The starting design was an antibody Fv modelled against a virulence protein from Alistipes, or possibly one domain of it. All structures and binding outcomes described here were predicted, and none was measured.

Target: MPTAMESVFTGSITIDGEQVTVRRTAGGEVWLTQLEIARLFGIFEAAVRANIRAIYRSEALRRGRTLRIVHGVELYSLEMIAALAFRLRSLESEAFRRWLLRPAGPEIRLVAIAGEEPVC

Starting design: VH: QVQLVQSGAEVKKPGASVKVSCKGSGYTFTDALMHWVRQAPGQRLEWIGEIYPKDDLAKYNQKFKGRVTLTVDISASTAYMELSSLRSEDTAVYYCARELTAPKLEIDIWGQGTLVTVSS VL: DVVMTQSPLSLPVTPGEPASISCRSSQSLLELFGFNDLNWYLQKPGQSPQLLIYGASNRASGVPDRFSGSGSGTDFTLKISRVEAEDVGVYYCMQDRQDPLTFGQGTKVEIK

Backbone model:
Amino acid sequence: MPTAMESVFTGSITIDGEQVTVRRTAGGEVWLTQLEIARLFGIFEAAVRANIRAIYRSEALRRGRTLRIVHGVELYSLEMIAALAFRLRSLESEAFRRWLLRPAGPEIRLVAIAGEEPVC
Amino acid sequence: QVQLVQSGAEVKKPGASVKVSCKGSGYTFTDALMHWVRQAPGQRLEWIGEIYPKDDLAKYNQKFKGRVTLTVDISASTAYMELSSLRSEDTAVYYCARELTAPKLEIDIWGQGTLVTVSS
Amino acid sequence: DVVMTQSPLSLPVTPGEPASISCRSSQSLLELFGFNDLNWYLQKPGQSPQLLIYGASNRASGVPDRFSGSGSGTDFTLKISRVEAEDVGVYYCMQDRQDPLTFGQGTKVEIK
């Protein structure tokens, strides 16, 4: 997690087989670097970078709502991560697409503020 | 104290070009997007485009197709908007506005405005 | 382009009383994960616009508690719980969901 954003913490994504878990604090958001997205989906970072550029060039997403820059480090929103899942081919991106498209909808777990654990 | 200071008013004839400057201070110039917005007399605000200083990718409102160029000079912390083939309907106040990426993803600070008058 | 429509366009108010401004978009501003890409600005006489509300309901830094935003999808409201003399000016909603960014017509709030 970048330490530069102490006032806004934080979310995470894990993909274990077909199980996708997305967590955030109340008021927090999921933000990942290109490298973290590459690791998440099991894809080369160059492929992630190329697809982010294609998404912005097509104007499918606005840079201003999906890109955060902290001390020169570029971070990408959950909306960008979701868009990438539909462009990338991997078991992990397929799992993420299935999580997004579940009939009940994607579930984001709220992580309790310090000293509490969320009940699943 | 974050400031955006714009160049002075300009009077132009139809068919000419204008280049408006916007100098940022009090923040790291490359950590923010820069937007350009104009307001004709009695009219609503109109977005012209945006530029991210680090990657040379400017985006433009198609209304200005081929007539607007956004550039930056990072060493001078200055953004520029050039509008060519001016028409009388381009008479407006032109604003620069930064979009700070952290902790909020919104356009928060605006320049003082530059009046551009196009008349024969 | 997403068309933003405000009402009323002129809103004379008595100081101390509430005010309410409506903004409607021609397309939903709700993104996949529940954020609304809708912002409110105030342009005081002779000044540049200043941000009041972002994400439909979040007050920008330094904005007094009397300002609040609500709504989702295509219908949004800015409320001022008690109008003060310093609140006069033109209020704009703006969407940043898709390019080009677009603004409402503005609502001129003035003391009667």

Binder residues carry H: or L: for the heavy or light chain, target residues have no prefix, and numbering is sequential along each chain.

The Fv sat over a cluster of arginines. H:E50, H:E99 and L:D99 formed salt bridges with R62, H:D55 with R63, and L:D37 and L:D96 with R65. H:Y52 and H:T101 lay along the strand from L67 to I69, while L:F33 rested on a largely hydrophobic helical surface. This design was the first reference, the best so far, on which candidates were built.

## Candidate 1: L:F33 and L:N39

Taken together, L:F33->V and L:N39->D appeared to disfavor predicted binding strongly. The phenylalanine had lain against L78, E79, A82, W99 and L100, and the asparagine had hydrogen-bonded to R65. The candidate could not be placed reliably. Valine was probably too small to cover that surface, though the two substitutions were not separated.

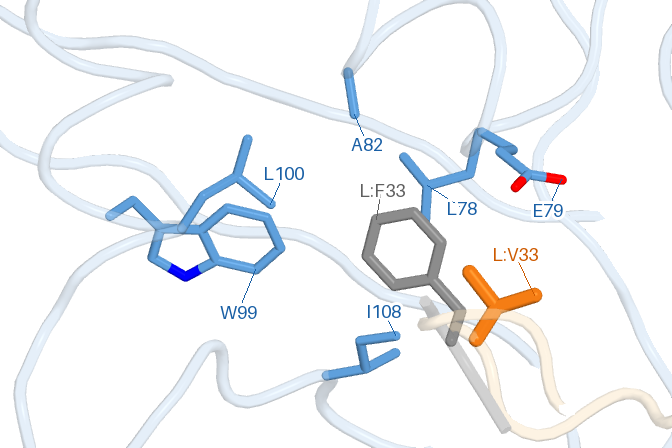
L:F33->V overlaid on the reference pose near L78, E79, A82, W99, L100 and I108, with the old side chain gray, the new one orange and target residues blue. Dashes in these pictures mark polar contacts in a single prediction; only those that persist from model to model count as bonds in the text.

## Candidate 2: H:D31

With H:D31->Y installed, the Fv was predicted to be an equivalent binder. The aspartate had only grazed I69, H71 and G72, whereas tyrosine packed against them and hydrogen-bonded to the G72 backbone. The contacts did not explain why this brought no gain, and the substitution was not kept.

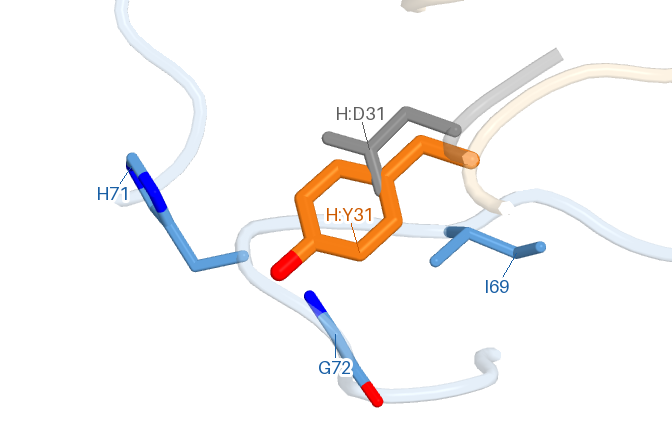
H:D31->Y beside I69, H71 and G72.

## Candidate 3: L:D37 and L:D96

Against the reference, the candidate with L:D37->K and L:D96->L lost heavily on predicted affinity. Both aspartates had paired with R65, and the backbone of L:D96 had hydrogen-bonded to R62. No trustworthy pose emerged. Removing both acids and putting a positive charge near R65 plausibly spoiled the charge match.

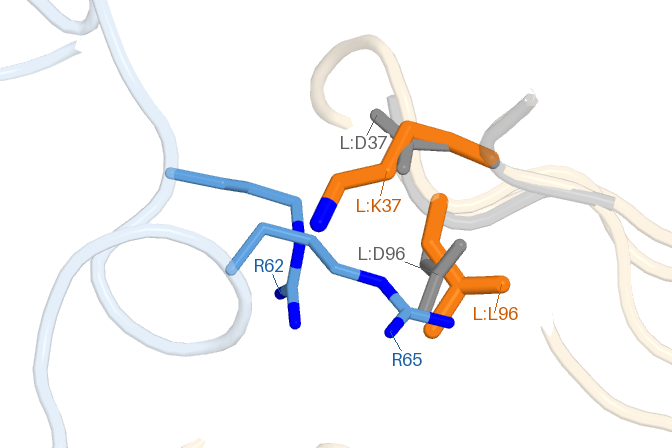
L:D96->L and L:D37->K overlaid on the reference pose, with R62 and R65.

## Candidate 4: L:L101

The model said L:L101->D weakened the interface. Leucine had packed against R62, and with aspartate the binding mode became uncertain. An acid might seem a natural partner for arginine, but R62 already had acidic partners and may have been better served here by nonpolar packing.

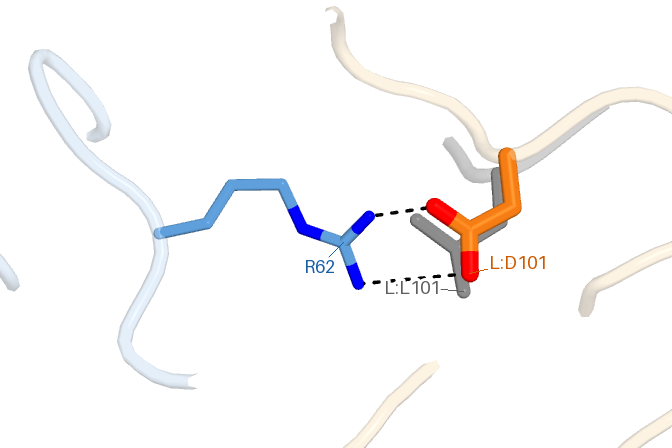
L:L101->D next to R62.

## Candidate 5: H:Y52 and L:L101

As a pair, H:Y52->W and L:L101->W appeared to disfavor binding sharply in the model. The tyrosine had contacted R63, L67 and I69 and hydrogen-bonded to E74, while the leucine had leaned on R62. Tryptophan may have been too bulky at either site, but without a dependable pose the cause stayed open.

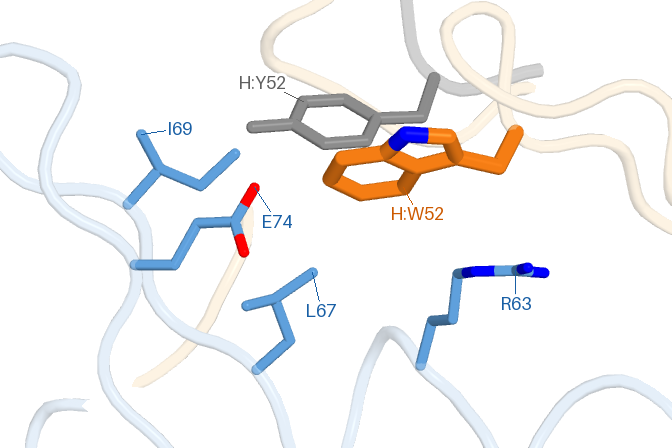
H:Y52->W among R63, L67, I69 and E74.

## Candidate 6: H:T101

With H:T101->L in place, the Fv was predicted to be a far superior binder, and it became the reference. In CDR-H3, threonine had touched R68 and hydrogen-bonded to the I69 backbone. Leucine packed against L67 and I69 and made a main-chain hydrogen bond to the I69 backbone, suggesting that a larger aliphatic group suited this hydrophobic stretch of strand.

The pose also shifted. H:D55 and H:L57 reached R53, and H:Y52 packed against E74. Meanwhile H:E50 lost its salt bridge to R62, H:K59 its bond to Y56 and H:E99 its contact with G64.

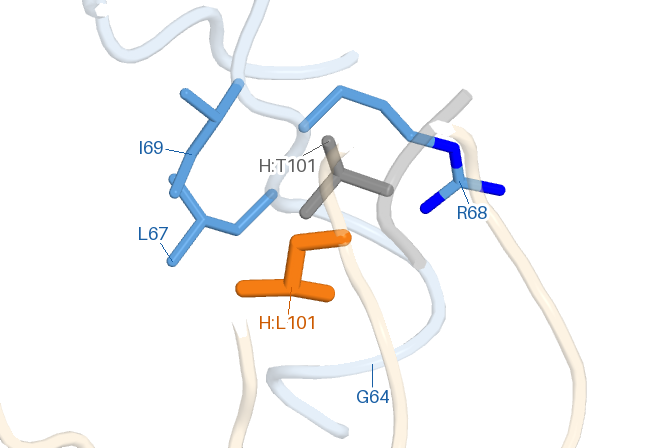
H:T101->L with G64, L67, R68 and I69.

## Candidate 7: H:E106 and L:D99

The candidate carrying H:E106->Y and L:D99->L tied with the new reference on computed affinity. H:E106 had formed a salt bridge with R65, which tyrosine replaced with packing. L:D99 now only brushed R62, whereas leucine rested against both E59 and R62. H:E50 also switched from R63 back to R62. These exchanges seemed to balance, and the reference stood.

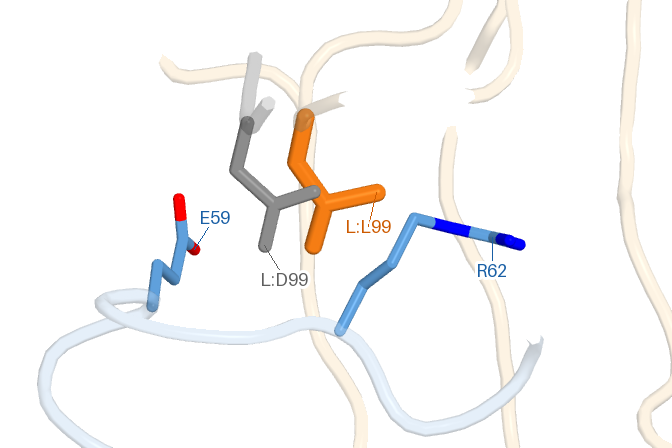
L:D99->L, one of the paired substitutions, beside E59 and R62.

## Candidate 8: L:D99

According to the model, L:D99->L alone left the interface about as strong as before. Leucine again turned a glancing contact with R62 into packing against E59 and R62, and H:E50 again changed partners. This implied that H:E106->Y had also mattered little. The reference was unchanged.

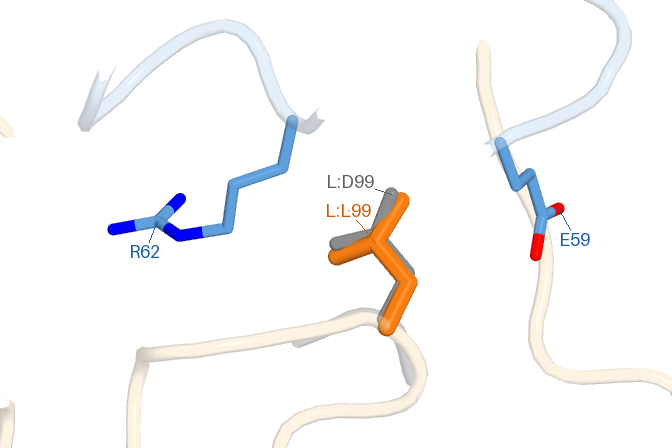
L:D99->L with E59 and R62.

## Candidate 9: H:L57 and L:D99

In combination, H:L57->D and L:D99->L appeared to favor predicted binding, and both were carried forward. In CDR-H2, H:L57 had touched R53 and hydrogen-bonded to R63 through its backbone. Aspartate instead lay against R63 and formed a salt bridge with it, while L:L99 packed as before.

Since L:D99->L alone had been neutral, the gain probably came from the new charge pair, although H:L57->D was never tried by itself. It came despite like charges drawing together, H:D55 near E74 and H:K59 near R63.

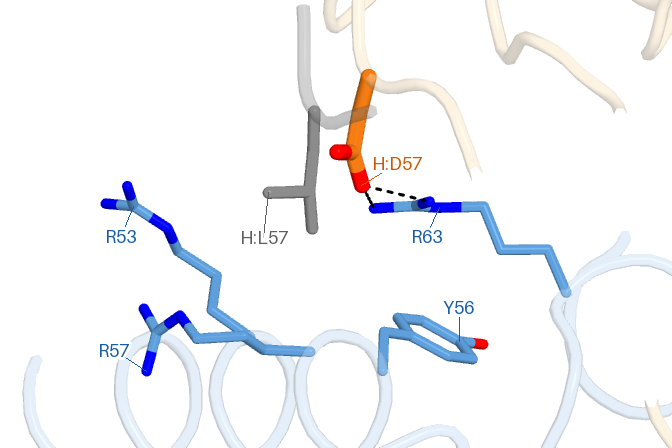
H:L57->D with R53, Y56, R57 and R63.

## Candidate 10: L:E31

With L:E31->D installed, the Fv was expected to bind about as well as the reference. The shorter acid still sat near E79, so any repulsion presumably remained. L:D96 also lost a salt bridge with R62, and the substitution was set aside.

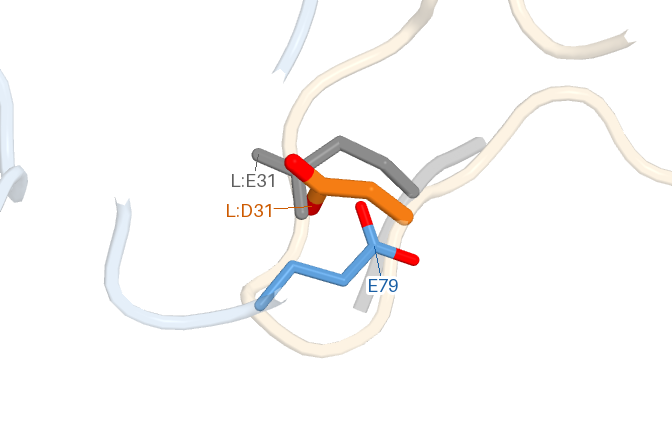
L:E31->D near E79.

## Candidate 11: L:D37

Against the reference, L:D37->W tied on predicted affinity and was not kept. Aspartate had formed a salt bridge with R65, whereas tryptophan packed against G64 and R65. H:L105 gained contact with W31 and R65, but H:E106 lost its bridge to R65 and L:D96 its polar bonds to R62. Added packing may have offset the lost charge pairs.

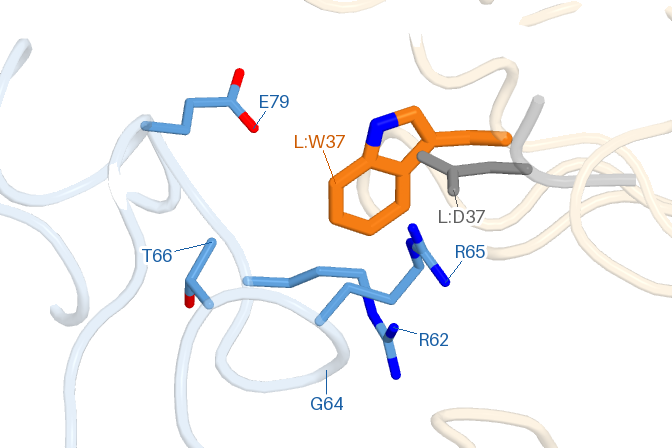
L:D37->W with R62, G64, R65, T66 and E79.

## Candidate 12: H:L105 and L:F35

The model said H:L105->G with L:F35->T strengthened the interface, and both entered the reference. H:L105 had made no consistent target contact, and glycine only skimmed R65 and R68. L:F35 had packed against R65, a contact that threonine gave up.

The gains lay elsewhere, as H:P103 settled against M5 and V8, and H:D31 against I69. Removing bulk or freeing the backbone may have let CDR-H3 seat better, but neither substitution could be credited alone.

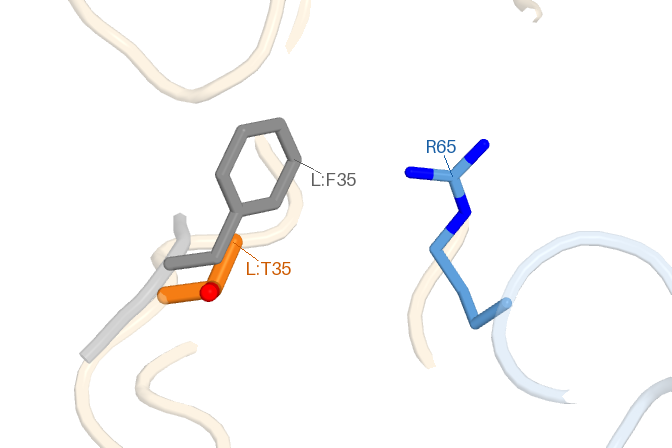
L:F35->T beside R65.

## Candidate 13: H:P103 and L:E31

Taken together, H:P103->L and L:E31->S appeared binding-neutral in the prediction. Proline had covered M5, V8 and F9, while leucine lay against W31, R68 and V70 instead. Serine removed the like charge beside E79 but also most of the contact. Each site seemed to trade one advantage for another, and neither substitution was retained.

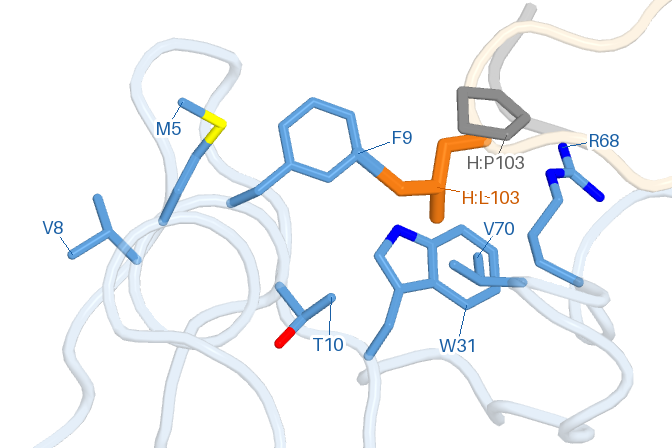
H:P103->L with M5, V8, F9, T10, W31, R68 and V70.

## Candidate 14: L:L32

With L:L32->M, the Fv was predicted to be an equivalent binder. Leucine had made marginal contact with A82 and L100, and methionine merely grazed A82, as might be expected at the rim of the site. H:D55 lost its salt bridge to R63, and the reference stayed.

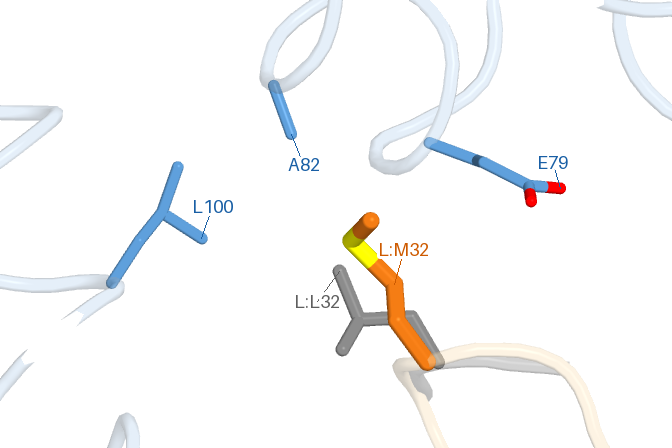
L:L32->M near E79, A82 and L100.

## The final design and what the target favored

Candidate 12 was the best overall, with a confidently modelled interface and far better predicted binding than the start. It carried H:L57->D, H:T101->L, H:L105->G, L:F35->T and L:D99->L.

Final design: VH: QVQLVQSGAEVKKPGASVKVSCKGSGYTFTDALMHWVRQAPGQRLEWIGEIYPKDDDAKYNQKFKGRVTLTVDISASTAYMELSSLRSEDTAVYYCARELLAPKGEIDIWGQGTLVTVSS VL: DVVMTQSPLSLPVTPGEPASISCRSSQSLLELFGTNDLNWYLQKPGQSPQLLIYGASNRASGVPDRFSGSGSGTDFTLKISRVEAEDVGVYYCMQDRQLPLTFGQGTKVEIK

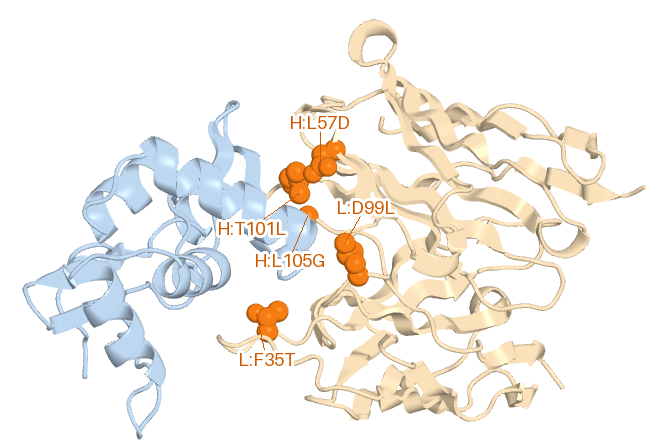
The final complex, with the target pale blue, the binder pale orange and side chains that differ from the start as orange spheres.

The predictions favored acids around the target's arginines, with H:E50, H:E99 and L:D96 at R62, and H:D55 and H:D57 at R63. Alongside these they favored nonpolar packing, most clearly leucine at H:101 against L67 and I69. H:Y52 on the same strand, L:F33 on the helical patch, L:L101 against R62 and H:P103 near the target's N-terminus completed that packing. Small residues at H:105 and L:35 were preferred as a pair.

The predictions argued against an acid at L:101 and against three paired changes: shrinking L:F33 while acidifying L:N39, replacing L:D37 and L:D96 with lysine and leucine, and putting tryptophan at both H:52 and L:101. Larger side chains at H:31 or L:37 were tolerated, but their extra contact did not raise predicted affinity.